Q: What are the two sequences?

A: The target is a polymerase nucleotidyl transferase domain-containing protein from the Bacteroidota/Chlorobiota group, possibly just one domain of it: MIIHKPLNEIFSAYSNIAVIRELRYTKNGFSGREIAKRAGLSAPAAINSLSHLESLKIVNRQIGGRDHIFTLNISNYFVKTILLPILDAEGKFYDSIVKDIKKTLSKNSISVFLFGSVARKEESIQSDFDICIVFPGLKDKKIVEEKVNVCRDELHNNYGISLAPFYISVKEFRQRAKLKKPPINEILKEGFLLFGQSIKELLNDKSKSKEKN

The starting design is a 94-residue minibinder: SKEYERKLMEYSRIIKGNYKLYRRAKSKEDKRKALEKYVKNQFLADKLILKKGGYEMVKEDVEDAKKELTEEDIPKEDLKFMEEAFDKVYKASQ

The predicted pose of the binder on its target:
Amino acid sequence: MIIHKPLNEIFSAYSNIAVIRELRYTKNGFSGREIAKRAGLSAPAAINSLSHLESLKIVNRQIGGRDHIFTLNISNYFVKTILLPILDAEGKFYDSIVKDIKKTLSKNSISVFLFGSVARKEESIQSDFDICIVFPGLKDKKIVEEKVNVCRDELHNNYGISLAPFYISVKEFRQRAKLKKPPINEILKEGFLLFGQSIKELLNDKSKSKEKN
Amino acid sequence: SKEYERKLMEYSRIIKGNYKLYRRAKSKEDKRKALEKYVKNQFLADKLILKKGGYEMVKEDVEDAKKELTEEDIPKEDLKFMEEAFDKVYKASQ
Repeated sequence: MIIHKPLNEIFSAYSNIAVIRELRYTKNGFSGREIAKRAGLSAPAAINSLSHLESLKIVNRQIGGRDHIFTLNISNYFVKTILLPILDAEGKFYDSIVKDIKKTLSKNSISVFLFGSVARKEESIQSDFDICIVFPGLKDKKIVEEKVNVCRDELHNNYGISLAPFYISVKEFRQRAKLKKPPINEILKEGFLLFGQSIKELLNDKSKSKEKN
Repeated sequence: SKEYERKLMEYSRIIKGNYKLYRRAKSKEDKRKALEKYVKNQFLADKLILKKGGYEMVKEDVEDAKKELTEEDIPKEDLKFMEEAFDKVYKASQ
């Protein structure tokens, strides 16, 4: 191991962290081919990273029959103190964004849905974080727009995301959903509920209201 | 069908994209380019859904666009431009 700045060797290639991420989810290990498939890498790229990380004692290799089986070396200083904690923090990234959005918008919105390329897991570094905000009435729309304008810069600074709101009243959401009109059709097909009422609840709310009376 | 859904999603992405451009644009020219594309693709999507393109659909599309573009008091010239853009697309579809 290089004693000074060892992270330069550990993170020397994109594929190094990609294979480490996949190995986190197994105790028994994966073959190099299985890691390549899971990480979306070519077999040569995966094998090169695994061999490099093995030489650094970050990854263990065991020969089981015809296949080489790779595991994380959990006893390694860098695996315990840096790599596993960083991947745990990465796994909380999305939930942290949603928590901050909910804190800002939940009081004046019935529902907020994620949609677009992020919802499809097809985002690029320049993609918007597209949200649909379903509000009760016109007063709530103005309040939500003001809150979004204030928090947009904070979300960009804290997370590097570009928040892009689409505003719709609950009444119009229901009308457009019946006909699957754009852009509501995209939310019906691919949308994820961030908080509030689900699509199913929004479309059946009148029947629930009658039962309470 | 699979082709119907693909077309509808394409319209959705164009409509959503031009909704964002209209709200973000600083110049009148850029706002009008976005509004024209928004209007055209909203009309084409509604024609696909309803399998017709009558003038009553144009009126509904105008009212829907007013509600989606966030401003209760959308500037009168933009409203007039939007109505003219719908009329153009309607006439071209006949």

Q: Where does the binder sit?

A: Its first helix runs past the target's Pro182 and Phe115 and the acidic Glu186, Asp130 and Asp128. Its third helix lies by the target's Phe166, Arg176 and Lys141. All structures and binding effects here are model predictions, not experimental findings.

Q: What happens with glutamate 68 to leucine in the binder's third helix? The glutamate rests on the target's Phe166 and forms a salt bridge with Arg176.

A: This replacement is predicted to strengthen binding, and the candidate becomes the running best. Leu68 packs against the target's Phe166 and Ile168, while the binder's Gln42 gains a hydrogen bond to Arg176. A nonpolar side chain probably suits this hydrophobic patch well enough to outweigh the lost salt bridge.

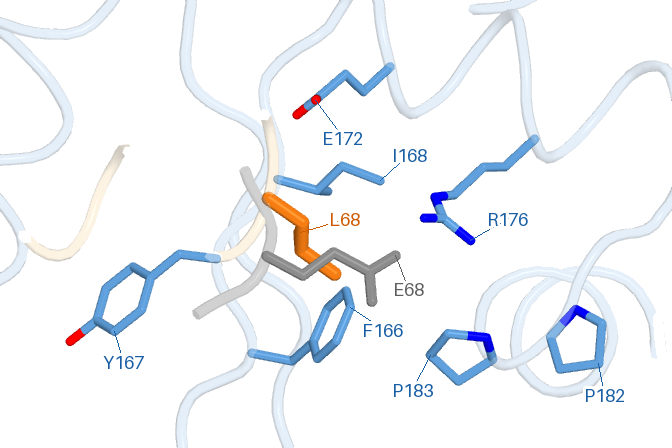
Glutamate 68 to leucine near the target's Phe166, Ile168 and Arg176, with the old side chain gray, the new one orange and target residues blue. Dashes in these pictures mark polar contacts in a single prediction; some don't hold up in repeat predictions, and the text doesn't count them.

Q: And isoleucine 15 to asparagine, in the first helix? The isoleucine lies against the target's Pro182.

A: Predicted binding is about the same, so the running best stays. The binder adopts a different pose, in which Asn15 has no lasting contact with the target. The isoleucine's contact may be dispensable, though the new pose clouds the comparison.

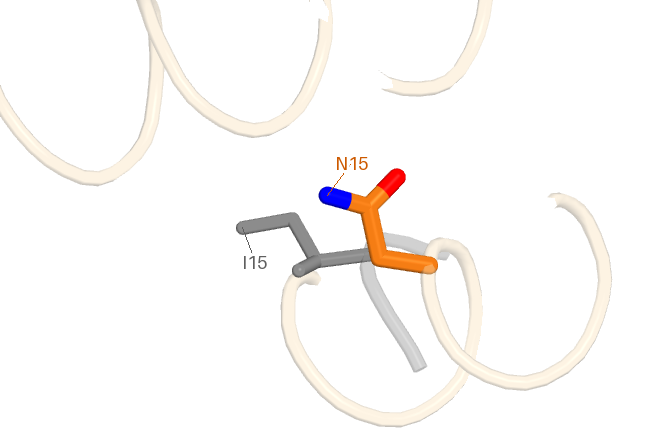
Isoleucine 15 to asparagine, with the old binder laid onto the new pose and no target residue near enough to draw.

Q: In the third helix, Glu71 forms a salt bridge with the target's Lys141. How does glutamate 71 to methionine fare?

A: It scores far below the running best. Met71 touches the target's Leu138 instead. Elsewhere, the binder's Arg13 pairs with Glu190 and its Asp61 meets Lys181, while its Lys20 leaves Ala164. Losing the charge pair may be the main cost, but several contacts change together.

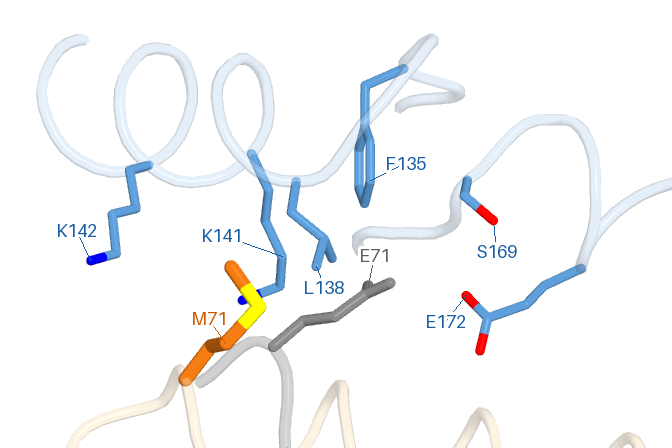
Glutamate 71 to methionine beside the target's Leu138 and Lys141.

Q: What about leucine 68 to proline, where the leucine sits on the target's Phe166 and Ile168?

A: Predicted binding is much weaker, and no reliable pose emerges. Proline lacks the backbone hydrogen that a helix uses for hydrogen bonding, so it may distort the third helix as well as remove the leucine's packing.

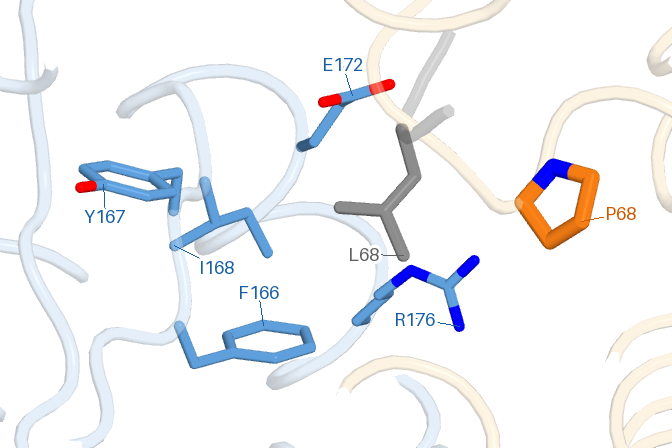
Leucine 68 to proline, laid onto the earlier pose near the target's Phe166 and Ile168.

Q: Tyr19, in the first helix, packs against the target's Phe166 and hydrogen-bonds to the backbone of Tyr167. What does tyrosine 19 to isoleucine do?

A: It is expected to reduce affinity. Ile19 keeps no stable contact with the target. The binder also loses its Arg23 salt bridge to Glu145 and its Gln42 hydrogen bond to Arg176, although its Glu71 now pairs with Arg152. Isoleucine is shorter and has no hydroxyl, so it probably cannot do either of the tyrosine's jobs.

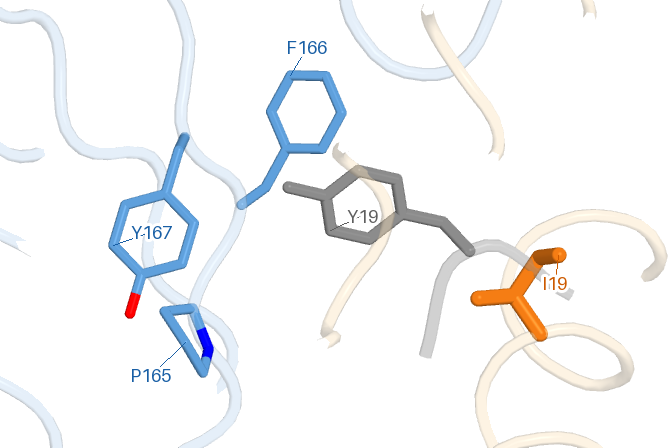
Tyrosine 19 to isoleucine by the target's Pro165, Phe166 and Tyr167.

Q: Lys67, in the third helix, only grazes the target's Glu172. What comes of lysine 67 to glutamate?

A: The predicted effect is roughly neutral, and the lysine stays. Glu67 hydrogen-bonds to the target's Ser169 and makes a backbone hydrogen bond with Lys141, as does the binder's Thr70. It also lies against the like-charged Glu172, so repulsion may cancel those gains.

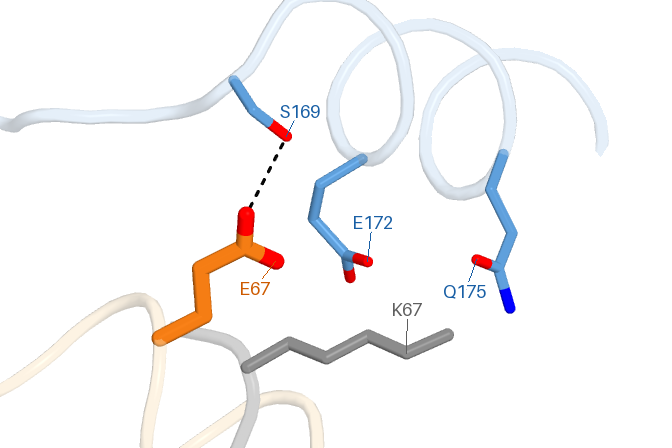
Lysine 67 to glutamate near the target's Ser169, Glu172 and Gln175.

Q: How about alanine 65 to leucine, in the same helix? The alanine has no consistent contact with the target.

A: It scores about level with the running best and is not carried forward. Leu65 finds no partner either, but the pose shifts. The binder's Tyr4 now packs against Leu179 and Lys180 and hydrogen-bonds to the Leu179 backbone, while its Leu8, Ile15 and Tyr19 lose their packing on Asn185, Pro182 and Phe166, respectively. The exchange appears to be an even one.

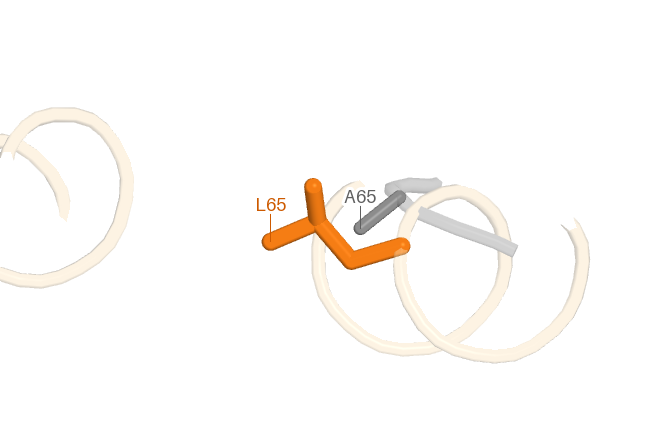
Alanine 65 to leucine, with the old binder laid onto the new pose and no target residue within drawing range.

Q: Met9, in the first helix, rests against the target's Glu186. What follows from methionine 9 to lysine?

A: The replacement is predicted to weaken binding sharply, and the binder's placement becomes uncertain. Lysine might seem a natural partner for a glutamate, but the target's Lys189 is also nearby. Repulsion or the loss of nonpolar packing could be responsible, though there is no dependable pose to check.

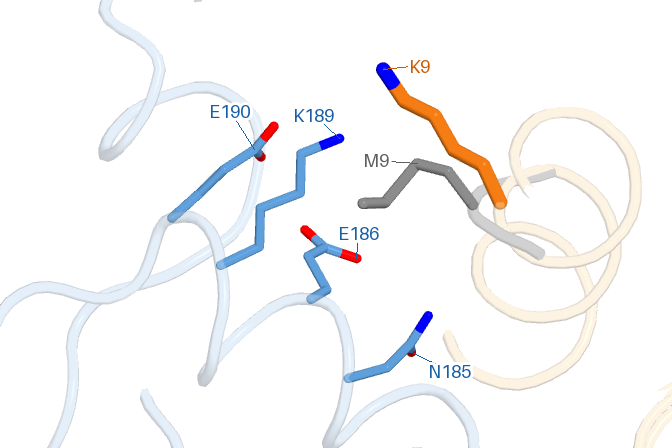
Methionine 9 to lysine near the target's Asn185, Glu186, Lys189 and Glu190.

Q: And leucine 68 to alanine, again at the contact with the target's Phe166 and Ile168?

A: The predicted effect is negative, though less severe than with proline. Ala68 makes no persistent contact with the target. Since alanine suits helices well, the loss suggests that this position needs nonpolar bulk to reach the patch.

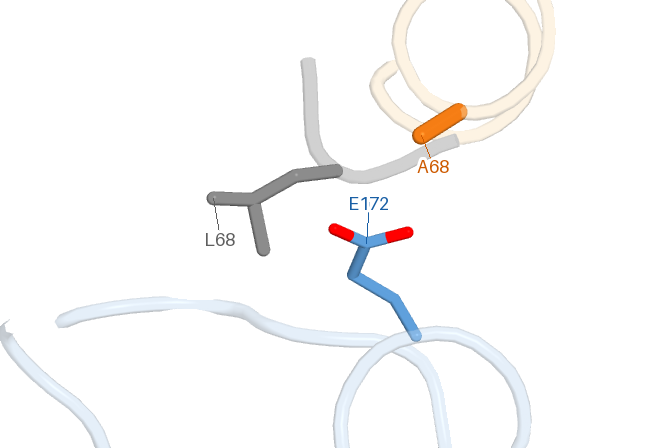
Leucine 68 to alanine, with the old binder laid onto the new pose and the target's Glu172 drawn.

Q: What does lysine 67 to arginine do to that faint contact with the target's Glu172?

A: Expected affinity is essentially unchanged, so the running best stands. Arg67 forms a salt bridge with Glu172, and the binder's Glu60 meets Gln175, while its Leu8 loses Asn185. With lysine, glutamate and arginine all faring alike, charge at this position seems to matter little.

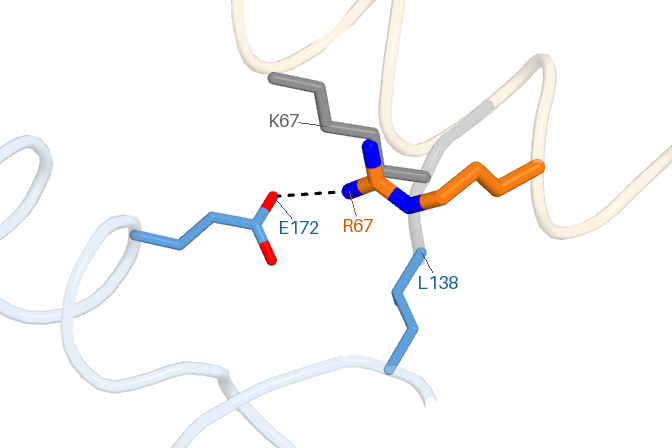
Lysine 67 to arginine, with the old binder laid onto the new pose, near the target's Leu138 and Glu172.

Q: Arg23, in the first helix, pairs with the target's Glu145 and packs against Tyr167. What about arginine 23 to glutamate?

A: This candidate scores below the running best. Glu23 finds a salt bridge of its own, with the target's Arg152, and touches Pro165. Those contacts apparently do not make up for the arginine's, so salt bridges here are probably not interchangeable.

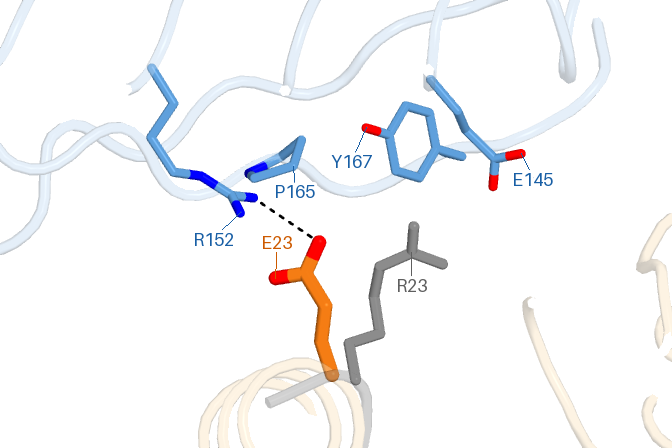
Arginine 23 to glutamate among the target's Glu145, Arg152, Pro165 and Tyr167.

Q: Ser12, in the same helix, hydrogen-bonds to the target's Asn185 and Glu186. How does serine 12 to tyrosine turn out?

A: It is expected to reduce affinity greatly, and no trustworthy pose is found. Serine fits where the helix comes close to the target, and a large aromatic ring probably has no room there, even though it also carries a hydroxyl.

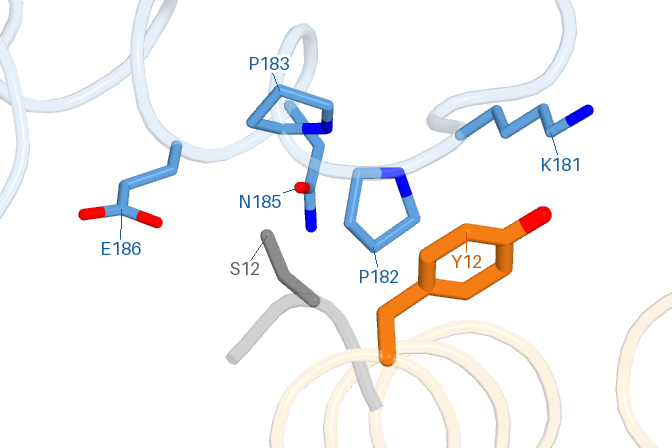
Serine 12 to tyrosine by the target's Pro182, Asn185 and Glu186.

Q: What of tyrosine 19 to tryptophan, where the tyrosine touches the target's Phe166 and bonds to the Tyr167 backbone?

A: Predicted binding is far weaker, with no well-defined pose. Tryptophan is aromatic but bulkier, and its hydrogen-bond donor sits elsewhere. Together with the isoleucine result, this suggests that tyrosine's particular shape and hydroxyl matter in the running best's pose.

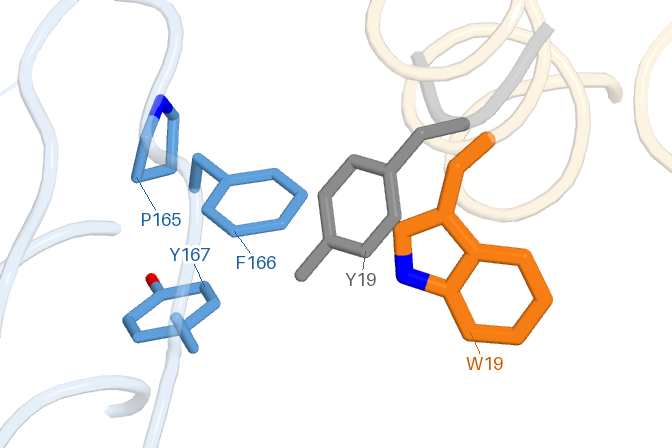
Tyrosine 19 to tryptophan, laid onto the earlier pose near the target's Pro165, Phe166 and Tyr167.

Q: Arg24, also in the first helix, forms a salt bridge with the target's Asp128. What happens with arginine 24 to histidine?

A: The replacement is predicted to weaken binding. His24 only brushes the target's Arg152. Histidine is shorter and mostly uncharged at neutral pH, which likely explains why the bridge to Asp128 disappears.

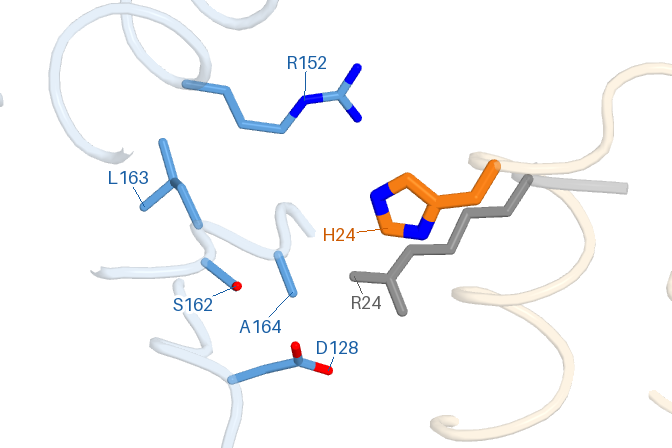
Arginine 24 to histidine near the target's Asp128 and Arg152.

Q: And lysine 16 to arginine, in that helix? The lysine packs against the target's Phe115 and forms salt bridges with Asp130 and Glu186.

A: This is expected to enhance affinity, and the candidate becomes the running best. Arg16 keeps all those contacts and adds packing on the target's Pro183, despite lying near the like-charged Arg120. The pose shifts, with the binder's Tyr4 gaining Leu179 and Lys180 while its Leu8, Ile15 and Tyr19 lose their packing on Asn185, Pro182 and Phe166. The same exchange brought no predicted gain with alanine 65 to leucine, so the benefit plausibly comes from arginine's broad, flat charged group fitting between the two acids.

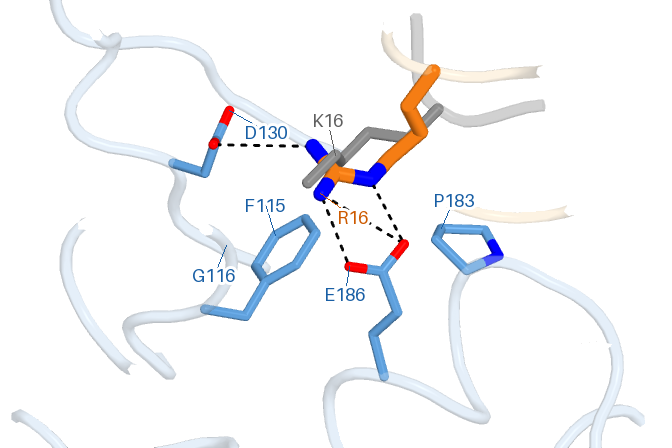
Lysine 16 to arginine among the target's Phe115, Asp130, Pro183 and Glu186.

Q: Which design is best overall?

A: The one combining glutamate 68 to leucine with lysine 16 to arginine. It scores far above the start, and its interface is predicted with confidence: SKEYERKLMEYSRIIRGNYKLYRRAKSKEDKRKALEKYVKNQFLADKLILKKGGYEMVKEDVEDAKKLLTEEDIPKEDLKFMEEAFDKVYKASQ

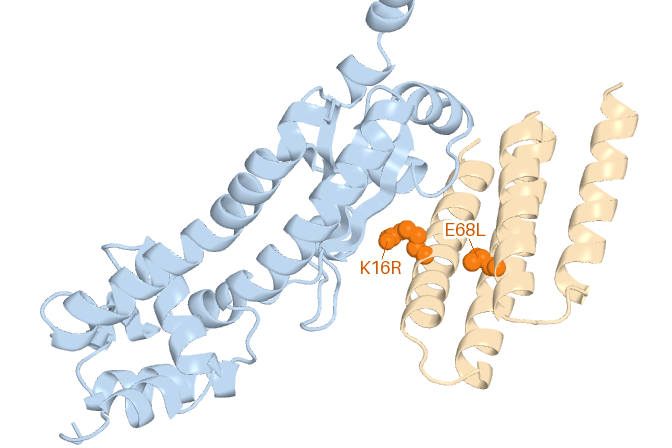
The final complex, with the target pale blue, the binder pale orange and the side chains that differ from the start as orange spheres.

Q: What does this target want from a binder?

A: The predictions favor a first helix with long, positive side chains facing the target's acids: Arg16 at Asp130 and Glu186, Lys20 at Asp128 and Asp130, and Arg24 at Asp128. They also favor a small hydrogen-bonding Ser12 by Asn185 and Glu186, with an uncharged Met9 alongside. In the final model, the binder's Tyr4, Leu8, Ile49 and Met57 cover the target's stretch from Leu179 to Pro182, and its Glu60 and Asp61 pair with Arg176 and Lys181, though none of these six positions is varied.

In the earlier pose, the predictions prefer a bulky nonpolar Leu68 and a hydrogen-bonding aromatic Tyr19 at the target's Phe166, along with the charged Arg23 and Glu71. None of the four keeps a steady contact in the final pose, so their roles there are less certain. Binder positions 15, 65 and 67 tolerate the replacements tried. The predictions argue against proline or alanine at 68, a large ring at 12, lysine at 9, isoleucine or tryptophan at 19, and removing or reversing the charges at 23, 24 and 71.